# Reviewing edits to a minibinder for a GNAT family acetyltransferase

The surface this binder covers on its target, an acetyltransferase (GNAT) family protein, is a stretch of β-strands and loops flanked by helices. Leucine and valine side chains give it a nonpolar centre, with glutamines on one side and exposed backbone and an arginine on the other.

Target sequence: MPVIVTAESQIKTEWQQSIIKLYDSSPEFGQGVEAIDKVEQITRQDGLLYLGWFNSKPVAAIMASGLANSRLLHNIVVHPANRGRGIADRLVSEVCRLERERGSTQLVAGCTAIARLLRIDAARQHKAG

Starting binder, 63 residues: MKKIKITVKAKSEDEAIRLALKKLPKVLEEHGYDVYDVEEVRLIAKDDEGNYTFEFVLADPDQ

The two are predicted to dock like this:
């Protein structure tokens, strides 16, 4: 089954515990309960939460602050049980595609892990062209 | 690693990052970089007048 990536402008109530648990698995983020508040902050300002779904469960996420034409990507997480399967790469590749469809031409990495993934996607675009 | 700072005046951090992102492409170009060179973004200062300073950490071309 492929990972399905969706852009979310709000967190549905039935997702909250799953997203909290997902971000709890990230030692860099801190407490996963704070992810709900952070997403509400960024989506009030036109930001998005991108979720990666596997078997109808959220297994990865990344936050996109800023405006549709210029985003800061931050707080990437992949559930530990799903690491090493290319899910982070799939997530960022799909985010780049969806943001391009929205007219975005600038995706800025908030951390080194995201920067690497953005460069990998950029390299694919050059070879595909 | 090279570091570039951008200071903007804003009412909130979220507004500040939006303003900094608007300025970023020109600042990077002036230093010979592009957005793919950005490795990390940090808020390093906020003063009492609403000035936010973001630091953009850039990859070295030879590393």

Every structure and binding outcome here comes from computation, with nothing measured.

At the start, the binder's first helix lays I17, L21 and L24 across target L72 and V108, while binder D14 and R18 meet target Q45. The following loop reaches target R119, and the second strand hydrogen-bonds to the backbone of target G110 and T112. Each mutant is built on the parent sequence, the best design up to that point.

## D34→N and V35→P

The complex this mutant forms is likely no tighter or looser than the starting one. Binder position 34 makes no lasting contact as either residue. Proline at 35 still touches target Q106 but leaves V108, while binder E39 and E40 pick up target A115 and C111, perhaps in compensation. Neither edit is kept.

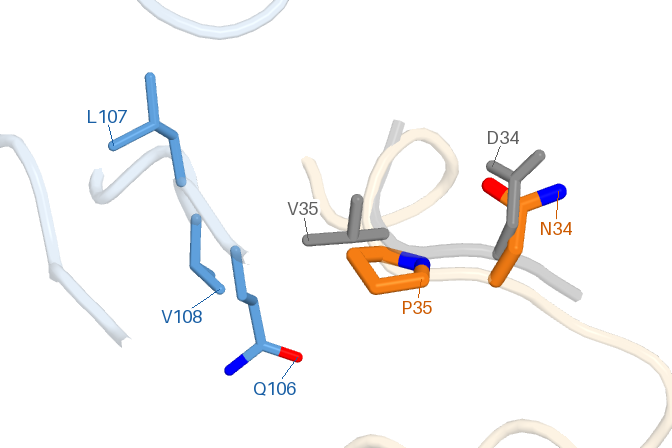
V35→P and D34→N near target Q106, L107 and V108, with old side chains gray, new ones orange and target residues blue. Each close-up shows one of several predicted models, with close polar atoms joined by dashes; a bond that most other predictions lack is treated as absent in the text.

## R18→K and V35→I

The predicted effect of these edits is to boost binding. Like the arginine, binder K18 lies against target G66 and L67, but it hydrogen-bonds to the backbone of target Q45 and adds a salt bridge to D46. Binder I35 offers a slightly larger side chain to the same target residues, Q106 and V108. Either the charge pair or fuller packing could explain the gain, and both edits enter the parent sequence.

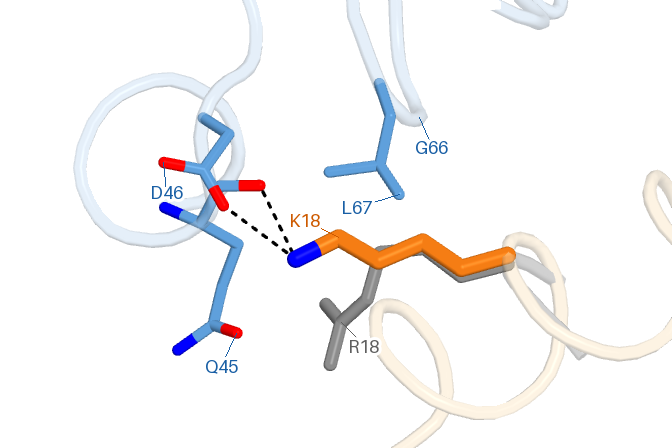
R18→K beside target Q45, D46, G66 and L67.

## K18→E, L21→I, Y36→T and V38→A

Carrying these edits, the binder is predicted to bind far worse than the parent sequence and cannot be placed reliably. Glutamate puts a negative charge where lysine pairs with target D46. Isoleucine reshapes the side chain seated against target S70, R71, L72 and V108, and the smaller residues at 36 and 38 offer less to target L118, A122 and V108. Any of these could contribute, and all are dropped.

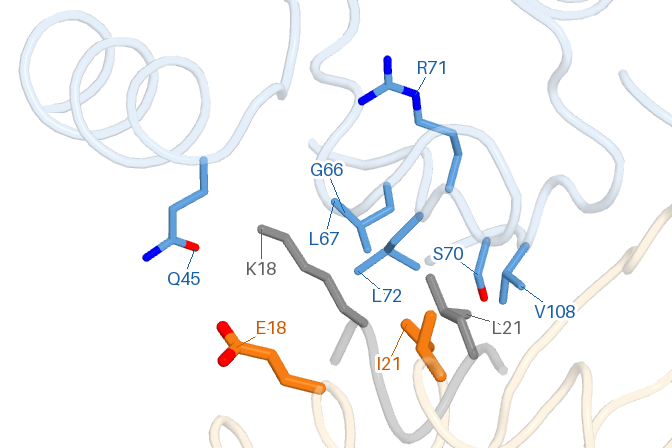
L21→I and K18→E with target Q45, G66, L67, S70, R71, L72 and V108.

## D14→N, L21→Q, D37→Q and V41→Q

This complex is likely far looser than that of the parent sequence, and no trustworthy arrangement emerges. Binder L21 and V41 both rest on target L72, so glutamines plausibly bring polar amides into a nonpolar patch. The edits at 14, beside target Q41 and Q45, and at peripheral 37 cannot be judged separately. None is kept.

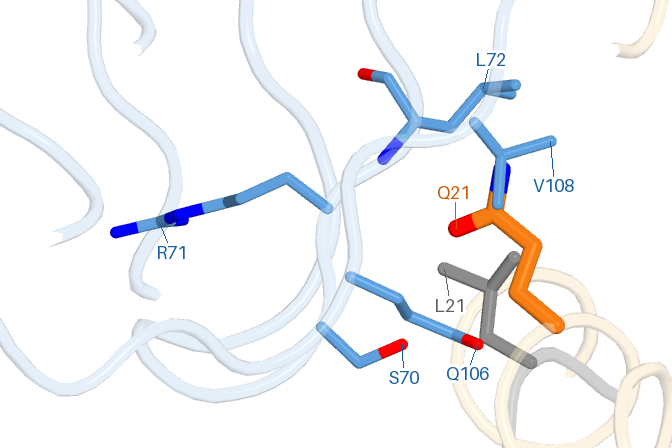
L21→Q overlaid on the parent pose, with target S70, R71, L72, Q106 and V108.

## D14→E, L21→K, P25→A and E40→I

Together these edits sharply reduce predicted binding, leaving the binder's position uncertain. Lysine at 21 is a likely cause, since burying a charge against target L72 and V108 is costly. The mutant also removes the proline that meets target Q106 and alters the acids at 14 and 40, so blame cannot be isolated. The parent sequence stands.

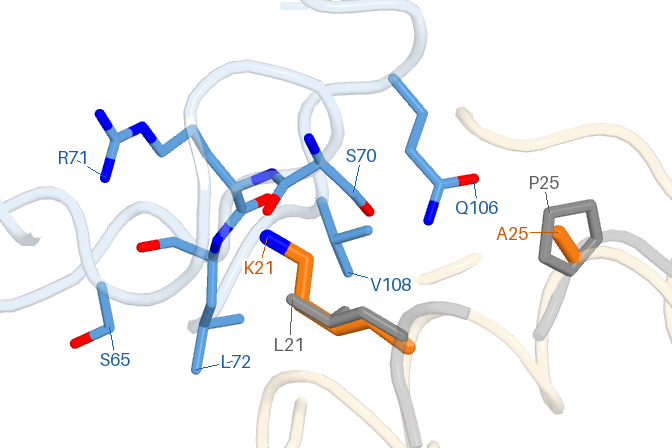
L21→K and P25→A overlaid on the parent pose, with target S65, S70, R71, L72, Q106 and V108.

## L21→N, P25→L and D37→W

With these edits, the binder is expected to bind far worse, and the model finds no convincing fit. Asparagine is smaller and more polar than the leucine at the centre of the interface. Added bulk at 25 and 37, near target Q106 and R119, may also interfere. The edits are discarded.

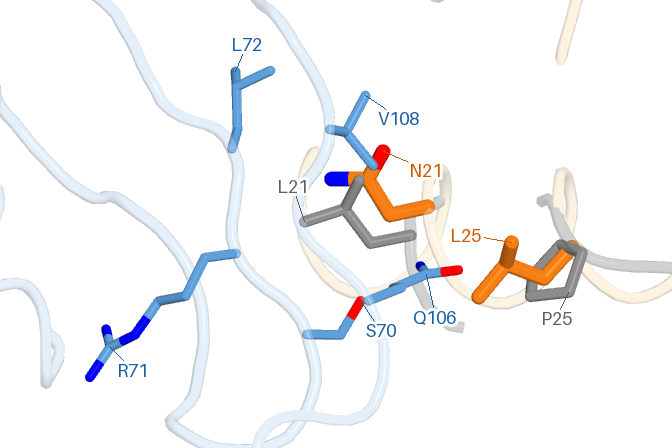
L21→N and P25→L overlaid on the parent pose, with target S70, R71, L72, Q106 and V108.

## K18→I, I35→Q, V38→Y and E39→N

The resulting complex is likely much looser, and the binder shifts on the target. Binder I18 loses the salt bridge to target D46, Q35 leaves target Q106 and V108, and Y38 trades target V108 for L118 and R119. Binder N39 gives up target T112 and R119 and pairs with the backbone of L107 and A109. Binder I17 also leaves target L72, so the new bonds apparently cannot replace the original seating. Nothing carries forward.

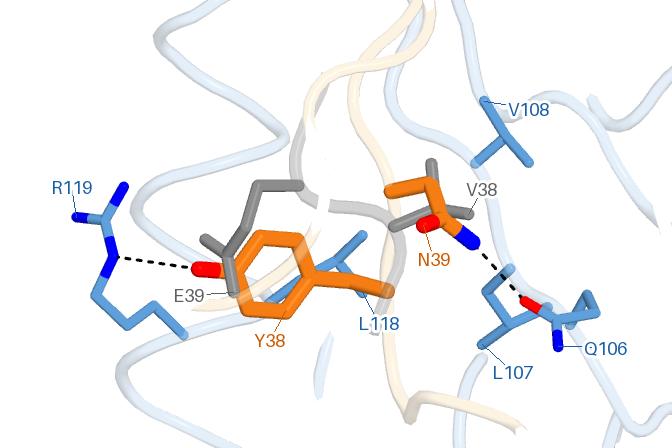
E39→N and V38→Y with target Q106, L107, V108, L118 and R119, the old binder overlaid on the new pose.

## I17→Y, I35→Q and E40→M

What these edits do in the model is greatly reduce binding, with no dependable placement. Tyrosine may be too bulky where isoleucine meets target L72, and glutamine makes the contact with target Q106 and V108 more polar. Binder E40 only grazes target A109 to C111, which says little about methionine there. The parent sequence is unchanged.

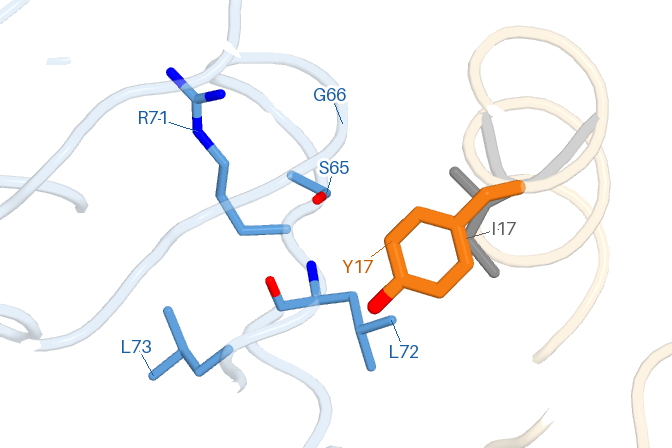
I17→Y overlaid on the parent pose, with target S65, G66, R71, L72 and L73.

## D14→F, P25→S and Y36→L

Carrying these edits, the binder is predicted to bind better than the parent sequence. Phenylalanine at 14 gives up a hydrogen bond to target Q41 but lies against both Q41 and I42, suggesting that this helix rewards nonpolar cover. Binder S25 only brushes target Q106, while L36 keeps target L118 and the backbone hydrogen bond to R119. The ring is an appealing explanation, though it is not tested alone. All three edits are kept.

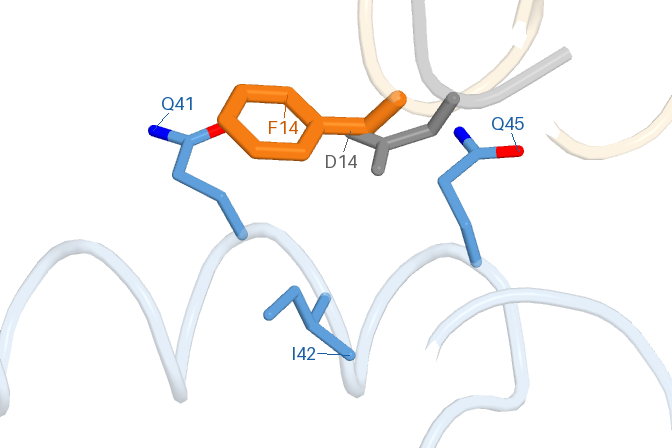
D14→F beside target Q41, I42 and Q45.

## K5→R, A20→M, K46→V and F56→I

The complex bearing these edits is likely tighter than that of the parent sequence. None of these positions holds a contact with the target before or after, so direct interactions do not explain it. Binder I17 gains target S65 and binder E39 gains a hydrogen bond to target T112, possibly through repacking within the binder. All four edits carry forward.

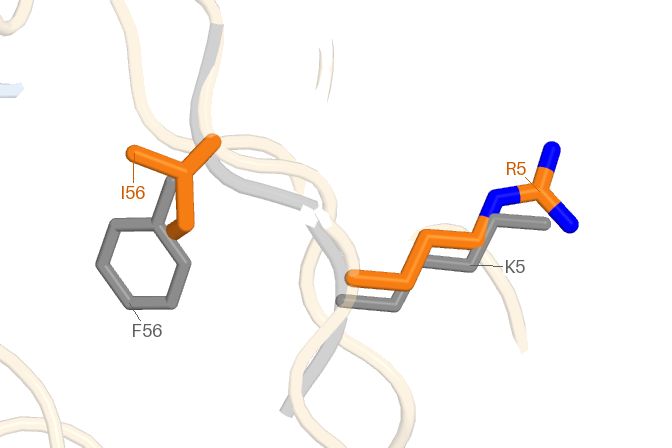
K5→R and F56→I, with no target residue near enough to draw.

## D34→G, R42→K and E55→L

These edits leave predicted binding about as it was. Neither the old nor the new side chains engage the target consistently, which fits the neutral result. They are not adopted.

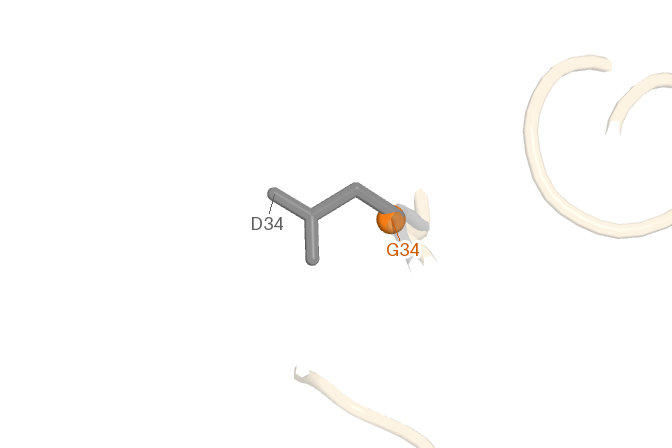
D34→G, with no target residue near enough to draw.

## I17→Y, L24→F, I35→L and A59→Y

This mutant is expected to bind far worse than the parent sequence. Binder Y17 keeps target L72 but loses S65, F24 spreads from target V108 onto Q106, and Y59, like the alanine, only skims target R119. Binder L35 and V38 both lose target V108, and F14 loses target I42. Larger rings on the helix may prop the surfaces apart. The edits are dropped.

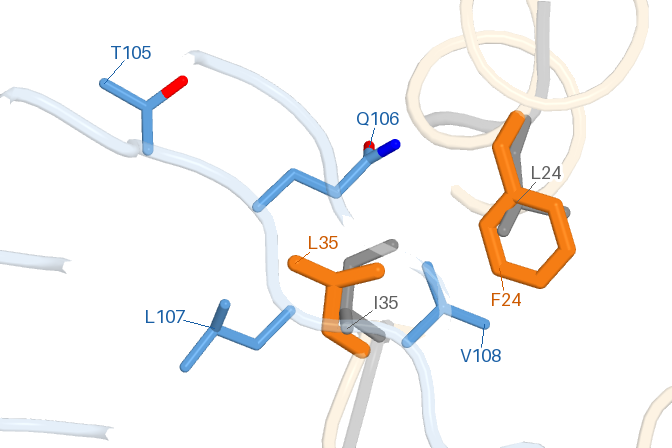
I35→L and L24→F with target T105, Q106, L107 and V108.

## S12→D, D37→N and V57→T

The complex is likely about as tight as before. Binder D12 gains a hydrogen bond to target Q45, N37 loses a faint contact with target R119, and position 57 stays off the interface. An exposed hydrogen bond competes with water and may add little. The parent sequence stays.

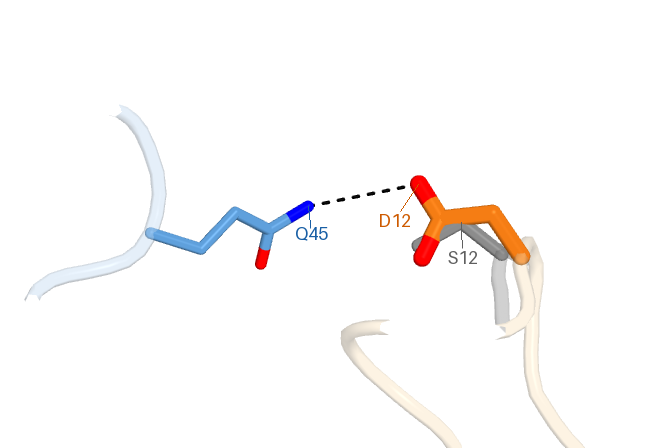
S12→D beside target Q45.

## F14→Y, S25→P, I35→V and L36→Q

The net effect is to leave modelled binding much the same. Tyrosine covers target Q41, I42 and Q45 as phenylalanine does, and valine retains target Q106 and V108. Proline restores a closer contact with target Q106, while glutamine loses target L118, A122 and the hydrogen bond to R119. These changes may be minor or may cancel, and none is kept.

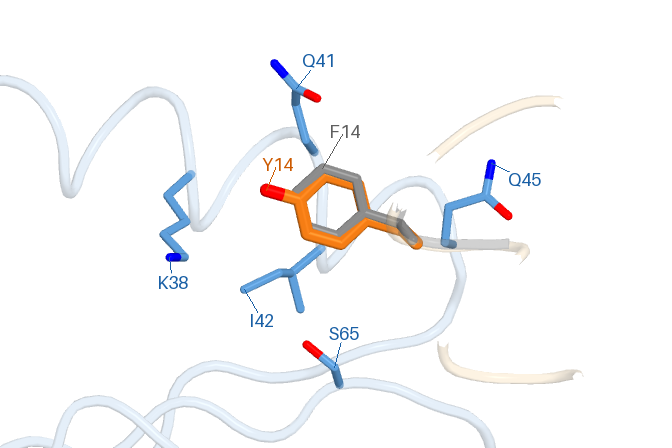
F14→Y with target K38, Q41, I42, Q45 and S65.

## E15→D, L21→F and I35→L

With these edits, the binder is predicted to bind far worse. Binder F21 touches the same patch as leucine but loses the backbone hydrogen bond to target Q106, and I17 leaves target S65 and L72, as though the ring lifts the helix. Binder L35 again misses target V108, and D15 loses a marginal contact with target Q45. The mutant is set aside.

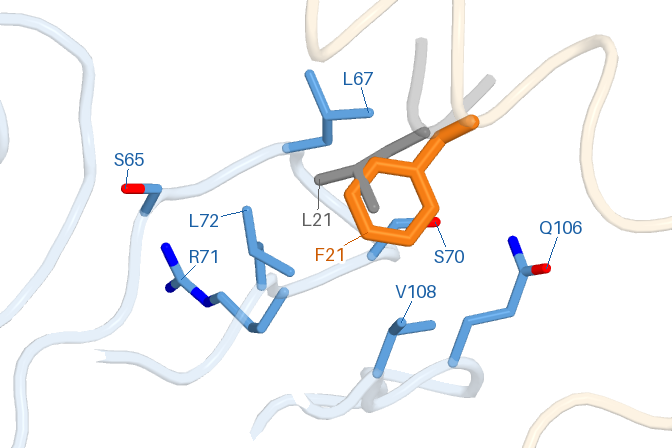
L21→F with target S65, L67, S70, R71, L72, Q106 and V108.

## L21→F, L24→N and D37→G

This complex is likely far looser than that of the parent sequence. Binder F21 now also reaches target G66 and L67, yet again lacks the bond to Q106. Binder N24 and I35 lose target V108, and G37 no longer grazes target R119. Wider contact at one position apparently does not offset a poorer fit around it. These edits are not kept.

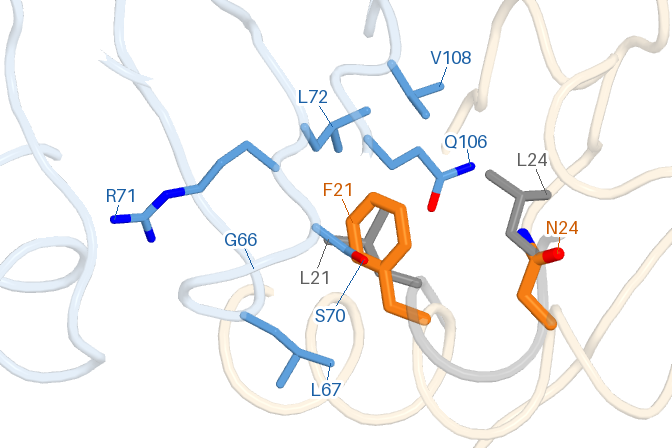
L21→F and L24→N with target G66, L67, S70, R71, L72, Q106 and V108.

## L36→F, V38→I, E39→D and E40→A

These edits reduce predicted binding. The shorter binder D39 keeps its backbone pairing with target T112 and its salt bridge to R119, but loses the additional hydrogen bond to T112. Binder F36 loses target L118 and A40 draws back from target C111, although I38 keeps target V108 and adds a backbone hydrogen bond to R119. Small losses probably accumulate, and the parent sequence is retained.

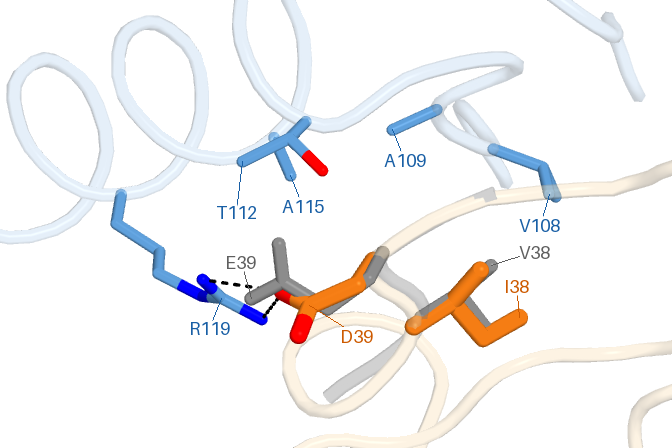
E39→D and V38→I with target V108, A109, T112, A115 and R119.

## E39→F and V41→Y

Carrying this pair, the binder is expected to bind far worse and has no reliable modelled position. Phenylalanine cannot form the salt bridge to target R119, and tyrosine is much larger than the valine against target L72. Either could disrupt the backbone pairing with target G110 and T112. Neither is kept.

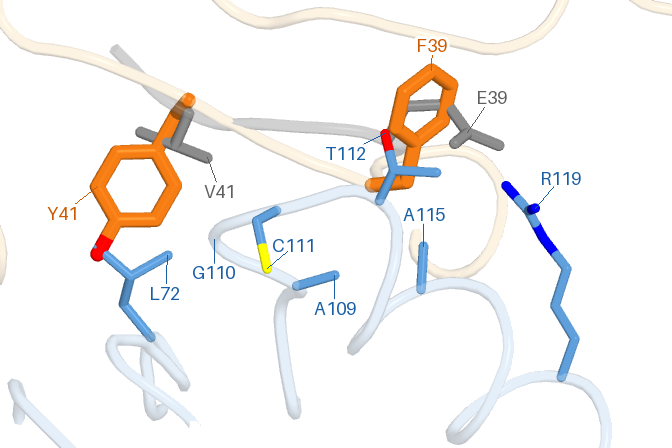
E39→F and V41→Y overlaid on the parent pose, with target L72, A109, G110, C111, T112, A115 and R119.

## The retained edits and what the target favors

The best design combines K5→R, D14→F, R18→K, A20→M, P25→S, V35→I, Y36→L, K46→V and F56→I. It is predicted to bind far better than the start, with a confidently modelled interface.

Final sequence: MKKIRITVKAKSEFEAIKLMLKKLSKVLEEHGYDILDVEEVRLIAVDDEGNYTFEIVLADPDQ

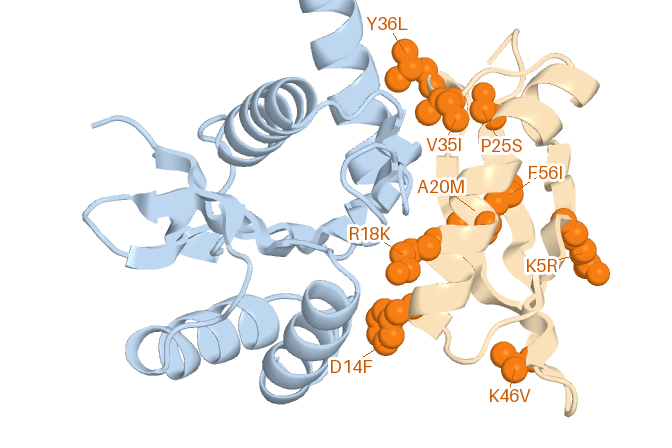
The whole final complex, with the target pale blue, the binder pale orange and side chains that differ from the start as orange spheres.

The predictions favor medium-sized aliphatic side chains over target L72 and V108, supplied by binder I17, L21, L24, I35, V38 and V41. Leucine at 21 looks especially worth keeping: every mutant replacing it fares far worse, though each carries other edits too.

Around that centre, they favor an aromatic ring at binder 14 against target Q41 and I42, and lysine at binder 18 near target Q45. Glutamate at binder 39 suits target T112 and R119, with the backbones of binder 39 and 41 paired to target T112 and G110. Binder positions 25, 34 and 36 appear more forgiving, and edits away from the interface can help.

The same predictions argue against polar side chains or large rings in the central patch, and against removing the charges at binder 18 and 39. Since all edits come in groups, these preferences for individual positions remain inferences.